How does a small helical binder grip a surface where oily side chains sit right beside charged ones? It has to cover the first kind without stranding the second away from water or a partner. That is the problem posed by this largely helical site on the flagellar protein FliS from Ligilactobacillus.

The target sequence: MTNPYASHKNDYLRNQVMSASPNKLIEMLIEGAIKSIKKAEMAIEDKKIEAANNEIVHAQDIVDELKFSVNKEIEGDIPQQLISTYDVVEQELIQANIHKDKNHLEIALTMLNELLDAWKQITK

The starting minibinder, 64 residues long: SRRRRLRESRRRLTVLKLLARDEYDDDDDDEEEYRSLQRWIYSEMYATIQALEEVEGDDGDDDE

This is the structural model for those sequences.
């Protein structure tokens, strides 16, 4: 029943998320979406359509959480620019899932990696 | 505020739910640990939602 190494994984993940700064949470979510999209690319290459669907939907769920976490109290164009970017990423994910096309996934990856880089510069 | 802390806790539980999937997706040896974490997450989310309903049901009691 008890596997000390398995329980360490739960402890580390829980502590990492529950103690993270708000900006670190956003980094972790962007990294999670990127990971799921890369898994979807591999699934498409392997012709595992159901796995690709599951990974793309998971990435969409993460992008939805990112979109809902945008701080709309910040004045200026940045909140709307972030929301618009997440909407474009979601549209690319939808098209990738319809066509099973890695090109749409690569567009989403490029956008998310650019966001991740920018977000890491803000949190330096 | 109590409302803000409860909303932050719910957000972090949602993030944990989303990220935990990636840690366990291919490991059958860890399946019971994954289900145990999911049960804990849903139990904490239920408690947080109930507390938020109590706070949001009290009109005029959200000032600091």
């Amino acid at each position: 029943m008890t596997n000390p190494y398995a329980s360490h994984k739960n402890d580390y993940l829980r502590n990492q998320v529950m103690s993270a700064s708000p900006n670190k949470l956003i980094e972790m979510l962007i990294e999670g979406a990127i990971k799921s999209i890369k898994k979807a690319e591999m699934a498409i290459e392997d012709k595992k359509i159901e796995a690709a669907n599951n990974e793309i939907v998971h990435a969409q769920d993460i992008v939805d959480e990112l979109k809902f976490s945008v701080n709309k109290e910040i004045e200026g164009d940045i909140p709307q620019q972030l929301i618009s970017t997440y909407d474009v990423v979601e549209q690319e994910l939808i098209q990738a899932n319809i066509h099973k096309d890695k090109n749409h996934l690569e567009i989403a990856l490029t956008m998310l990696n650019e966001l991740l880089d920018a977000w890491k510069q803000i949190t330096k | 505020s109590r409302r803000r802390r409860l909303r932050e806790s719910r957000r972090r539980l949602t993030v944990l739910k989303l990220l935990a999937r990636d840690e366990y997706d291919d490991d059958d040896d860890d399946e019971e640990e994954y289900r145990s974490l999911q049960r804990w997450i849903y139990s904490e989310m239920y408690a947080t939602i109930q507390a938020l309903e109590e706070v949001e049901g009290d009109d005029g009691d959200d000032d600091e």

The binder meets the target with two helices and the loop between them. Every mutation is made in the binder and judged against the parent sequence, the best design up to that point. No experiment stands behind the structures or outcomes here; all are computed predictions.

Does R21K strengthen or weaken the complex with the target?

Prediction: It does neither. In the binder's first helix, R21 forms a salt bridge with target E55 and rests against target H58. Lysine keeps the H58 contact but loses the bridge, which seems dispensable in this setting. The parent sequence stays as it is.

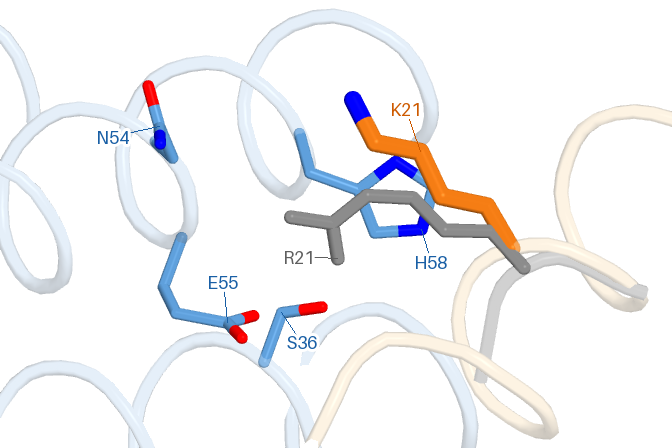
R21K beside target S36, N54, E55 and H58, with the old side chain gray, the new one orange and target residues blue. Each close-up shows one of several predicted models, with close polar atoms joined by dashes; the text follows the consensus of the predictions, so the two can differ.

Which label fits D22N: beneficial, detrimental or neutral?

Prediction: Beneficial. Like the aspartate, this first-helix asparagine touches target K35 and hydrogen-bonds to target H58. It adds a hydrogen bond to the backbone of target G32, and its own backbone bonds to target K35 and K39. An amide can donate hydrogen bonds where a carboxylate only accepts, which plausibly explains the gain. D22N is carried forward.

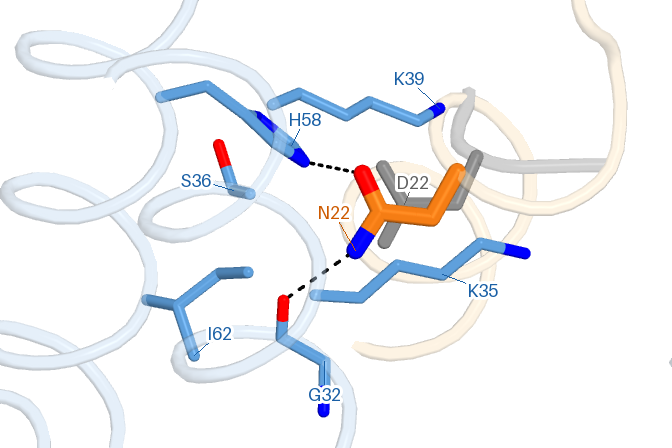
D22N among target G32, K35, S36, K39, H58 and I62.

Can you tell me how binding shifts, if at all, with R11W?

Prediction: It shifts upward. R11, in the first helix, makes a salt bridge to target E65 and a hydrogen bond to target S69. Tryptophan lies against target P22, L25, I26 and S69 while hydrogen-bonding to E65. Its ring appears to cover a nonpolar patch without abandoning the polar partner. Elsewhere, binder N22 gains a hydrogen bond to target S36, and binder L18 loses its packing against target H58. R11W is kept.

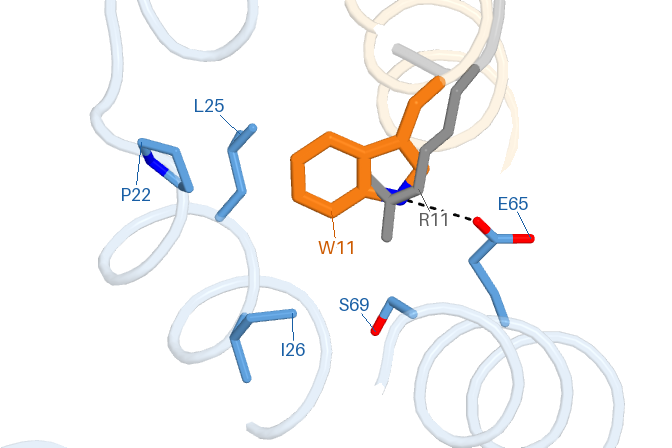
R11W with target P22, L25, I26, E65 and S69.

Would you say the L16E mutant binds more tightly or more loosely than the parent sequence?

Prediction: Much more loosely. L16 in the first helix sits against target L13, R14 and V17. Glutamate retains these neighbours and forms a salt bridge to R14, as does binder E44, though hydrogen bonds to target S36 and N10 disappear elsewhere. The new bridges probably cannot repay the cost of putting a charge against nonpolar side chains. Leucine stays.

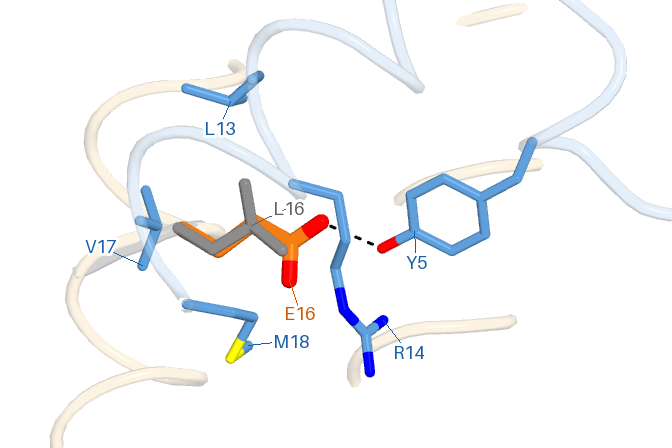
L16E with target Y5, L13, R14, V17 and M18.

Now R21K on the present parent sequence: good idea or bad idea for binding?

Prediction: Neither, really; modelled binding holds steady. Here the arginine only leans on target H58, and lysine does the same, so there seems little to lose. The mutation is not adopted.

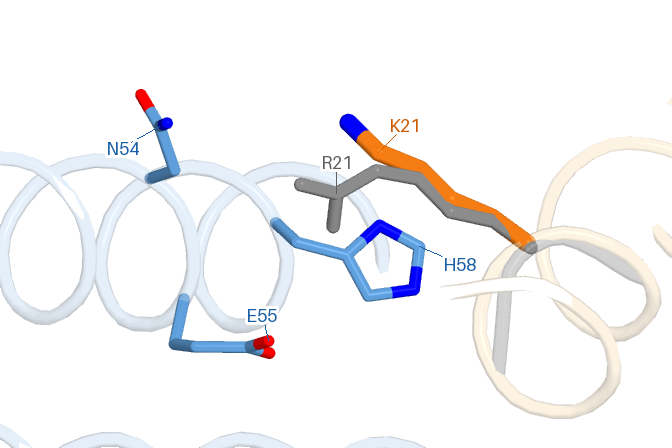
R21K near target N54, E55 and H58.

Does L37D strengthen or weaken the complex?

Prediction: It weakens it. L37, in the second helix, lies against target N10 and R14. Aspartate trades that packing for a hydrogen bond to N10. Binder L19 gains a contact, while binder N22, E23 and Y24 each give up an interaction. Nonpolar coverage seems more useful here than a short, charged side chain, and the mutant is set aside.

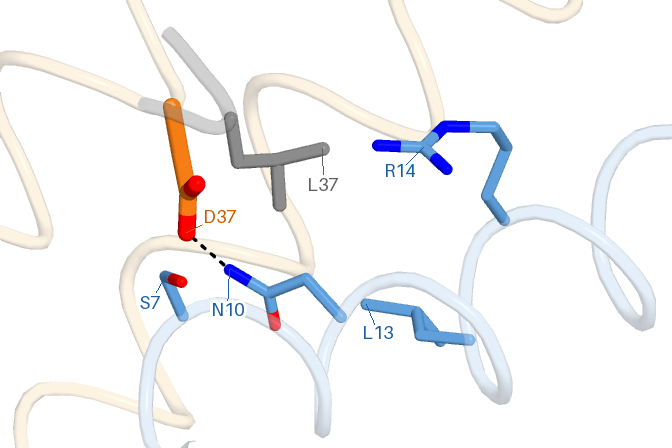
L37D with target S7, N10, L13 and R14.

How would you label L13Y together with L18F: beneficial, detrimental or neutral?

Prediction: Strongly detrimental. Both lie in the first helix. Tyrosine at 13 touches target M18, as leucine does. Phenylalanine at 18 stays against target D61, I62 and E65 and keeps the backbone hydrogen bond to target H58, but packs against H58 in place of target L29. Binder L19 loses L29 too. The larger rings may disturb the seating of the helix, though neither can be blamed alone. Both are dropped.

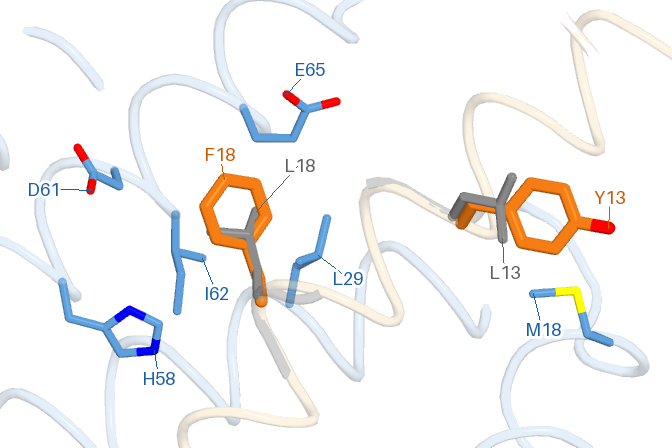
L13Y and L18F with target M18, L29, H58, D61, I62 and E65.

How does binding shift, if at all, with L13D?

Prediction: It shifts sharply downward. Binder L13 rests on target M18, whereas the mutant cannot be placed reliably on the target, leaving no new contacts to inspect. A carboxylate is presumably a poor neighbour for methionine. The leucine is retained.

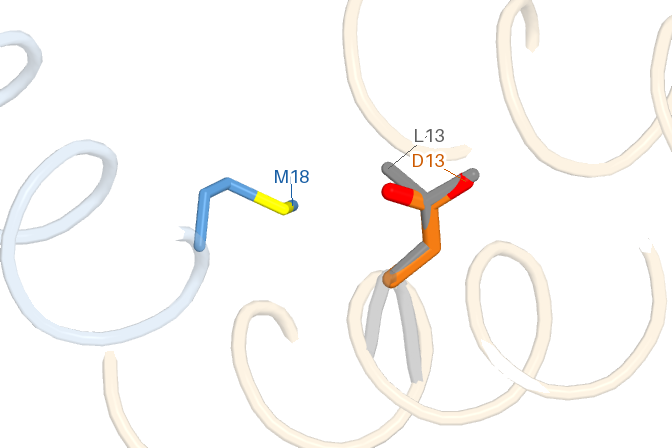
L13D beside target M18.

Could you tell me whether V15M holds the target more tightly or more loosely than the parent sequence does?

Prediction: More loosely. V15 in the first helix fits against target V17 and L29. Methionine keeps L29 but leaves V17 and reaches target E65. Despite added contacts from binder W11 and L16, the compact valine seems to suit this space better than a long, flexible chain, and it stays.

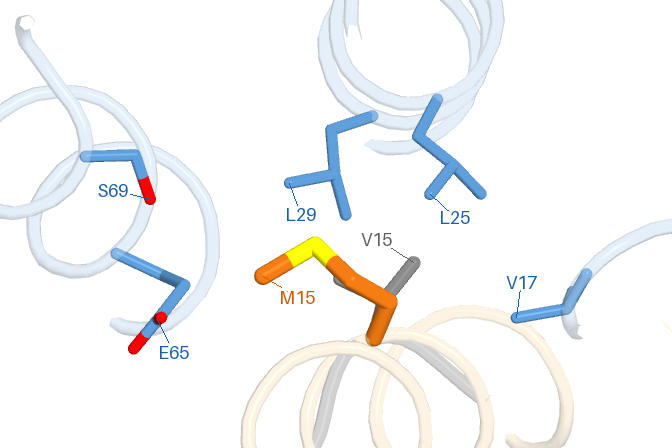
V15M with target V17, L25, L29, E65 and S69.

What about L37F plus Y46R: good idea or bad idea?

Prediction: Good idea; expected affinity rises. Both are in the second helix. Phenylalanine keeps target N10 and loses target R14, while position 46 has no lasting target contact before or after. Elsewhere, binder L18, L19 and N22 gain packing against target H58, L13 and G32 respectively, and binder E23 and Y24 lose contacts. The first helix may settle better, but the credit cannot be divided. Both mutations are carried forward.

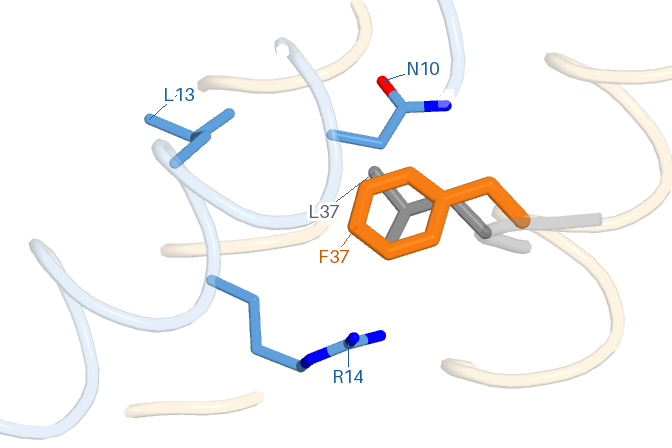
L37F with target N10, L13 and R14.

Do D30L and F37Y together strengthen or weaken the complex?

Prediction: They weaken it greatly. Binder loop residue 30 merely grazes the target, at T2 before and K9 after, and either ring at 37 touches target N10. Those local changes explain little. The loss of binder D29's salt bridge to target K9 and binder N22's hydrogen bond to target S36 may matter more. Neither mutation is kept.

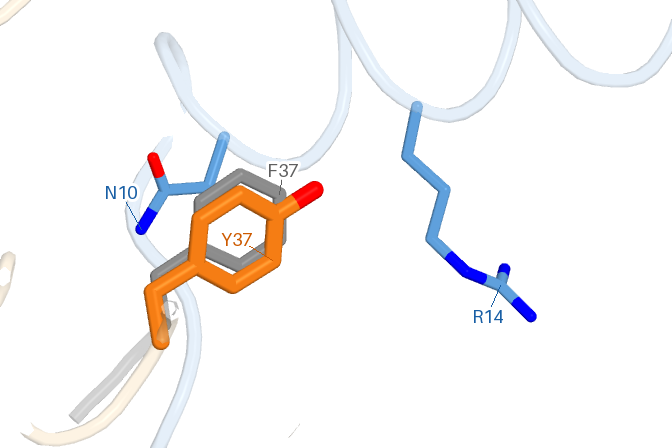
F37Y with target N10 and R14.

With F37 and R46 in the parent sequence, is R21K beneficial, detrimental or neutral?

Prediction: Strongly detrimental. Lysine keeps target H58 and loses the salt bridge to target E55, while binder N22 gives up its packing on target G32 and its bond to target S36, gaining target K35. Losing the same bridge is harmless in the starting design, so the bridge alone is an incomplete explanation; the surrounding sequence seems to matter. Arginine stays.

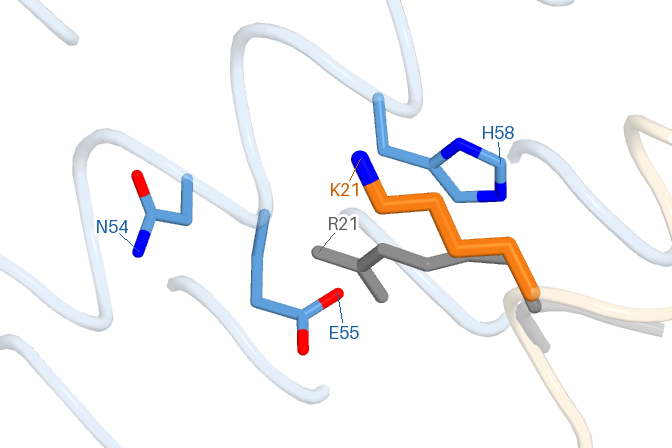
R21K alongside target N54, E55 and H58.

Can you say which way binding moves, if at all, with L18Q and E33Y?

Prediction: Far downward. In the parent sequence, L18 nestles against target H58, D61, I62 and E65, and second-helix E33 touches target S7. The double mutant has no dependable bound arrangement. A polar group at 18 is a reasonable suspect, but this pair cannot establish that. Both are discarded.

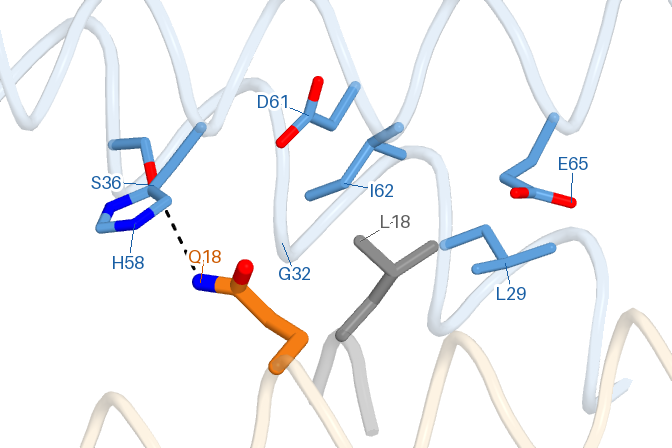
L18Q with target L29, G32, S36, H58, D61, I62 and E65.

Would you expect L18N alone to bind more tightly or more loosely than the parent sequence?

Prediction: Much more loosely. Asparagine preserves the backbone hydrogen bond to target H58 and the packing against target H58 and I62, but no longer reaches target D61 or E65. Binder N22 also loses its bond to target S36. This single change suggests that position 18 needs leucine's nonpolar bulk, and leucine remains.

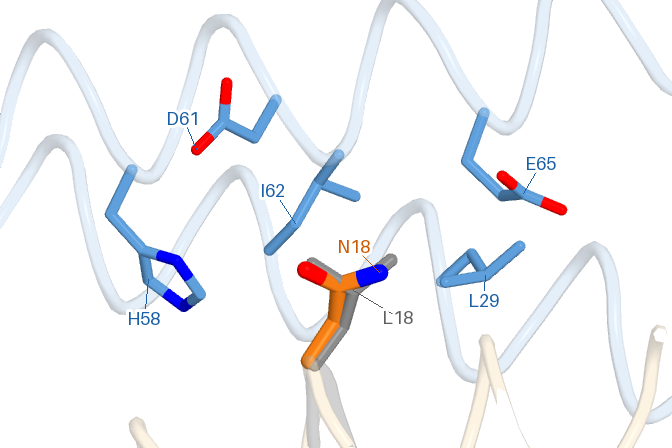
L18N with target L29, H58, D61, I62 and E65.

And D30S: good idea or bad idea for binding?

Prediction: Bad idea; computed binding drops. The loop aspartate only brushes target T2, and serine finds no stable partner. As in the mutant containing D30L, binder D29 loses its bridge to target K9 and binder N22 its bond to target S36. D30 may help indirectly by positioning the loop. It is retained.

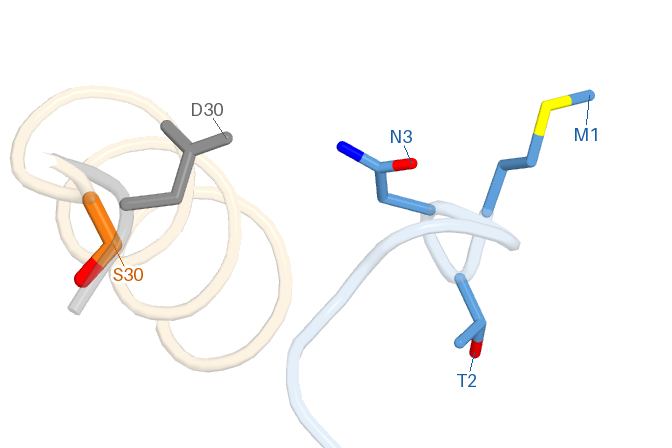
D30S near target M1, T2 and N3.

Does R10L strengthen or weaken the complex?

Prediction: It strengthens it. Neither side chain at this first-helix position makes a persistent contact with the target, so the contacts do not explain the gain. Less charge repulsion within an arginine-rich stretch is one possibility. R10L joins the parent sequence.

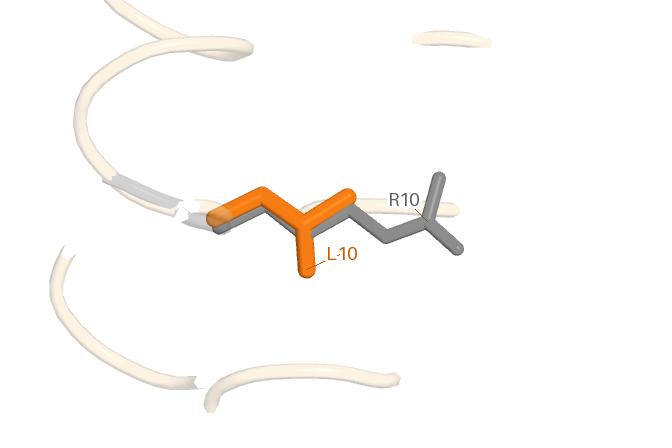
R10L, with no target residue close enough to draw.

Which label would you give R12L: beneficial, detrimental or neutral?

Prediction: Detrimental. From the first helix, R12 hydrogen-bonds to the backbone of target V17 and A20 and lies along target M18 and L25. Leucine keeps only M18, and binder L13 loses that same partner, although binder L18 gains target L29. Arginine's reach and hydrogen-bond donors are probably what is missed, and it stays.

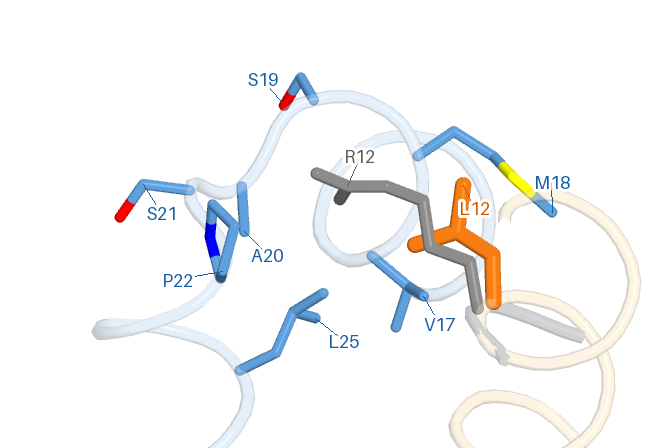
R12L with target V17, M18, S19, A20, S21, P22 and L25.

Could you tell me how binding shifts, if at all, with D28T?

Prediction: It doesn't shift appreciably. Neither aspartate nor threonine at this loop position engages the target consistently, which fits the lack of an effect. The parent sequence is unchanged.

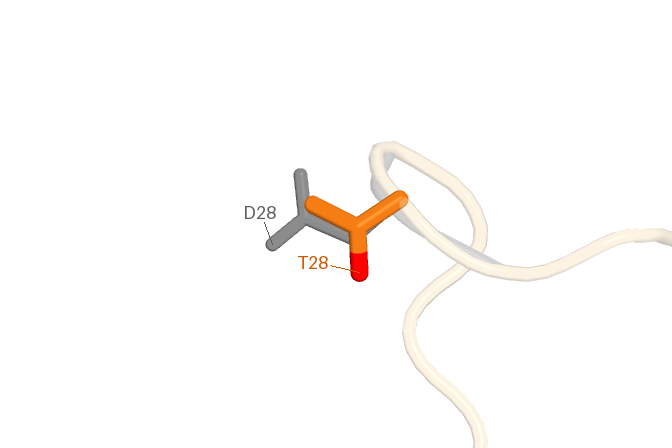
D28T, with no target residue near enough to show.

The best design overall carries R10L, R11W, D22N, L37F and Y46R. It is predicted to bind far better than the starting design, and its interface is modelled with confidence.

Its sequence: SRRRRLRESLWRLTVLKLLARNEYDDDDDDEEEYRSFQRWIYSEMRATIQALEEVEGDDGDDDE

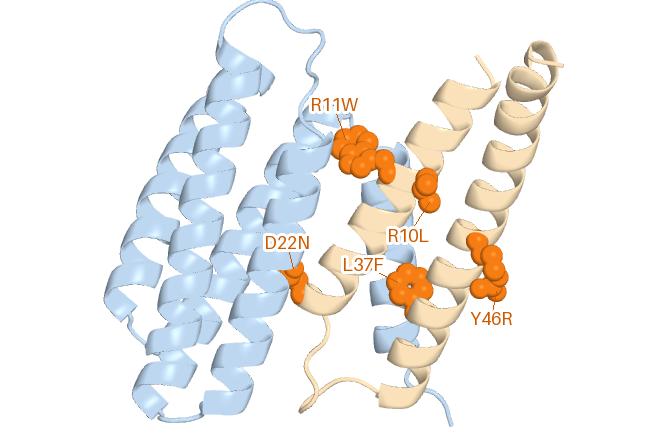
The whole final complex, with the target pale blue, the binder pale orange and side chains that differ from the start as orange spheres.

So what does this target want from a binder? The predictions favor an interface carried mainly by the first helix. Tryptophan at binder position 11 covers target P22, L25 and I26, arginine at 12 reaches the target backbone, and a neutral amide at 22 bonds to target G32, S36 and H58. Between them, the predictions favor aliphatic side chains on the binder: valine at 15 and leucines at 13, 16 and 18, alongside the untested L19. Arginine is the safer choice at 21, since lysine is tolerated only in some backgrounds.

Beyond that helix, they favor keeping the binder's loop aspartates at 29 and 30, with D29 paired to target K9, and a nonpolar residue at 37 against target N10. Phenylalanine there is supported only together with binder R46, which, like the helpful L10, has no steady hold on the target. Binder E33 and W40 add contacts with target S7 and R14 respectively.

The predictions disfavor acidic residues at binder positions 13, 16 and 37, even where a new salt bridge or hydrogen bond forms, as well as a small polar side chain at 18, methionine at 15, leucine at 12, and aromatic rings at 13 and 18 together.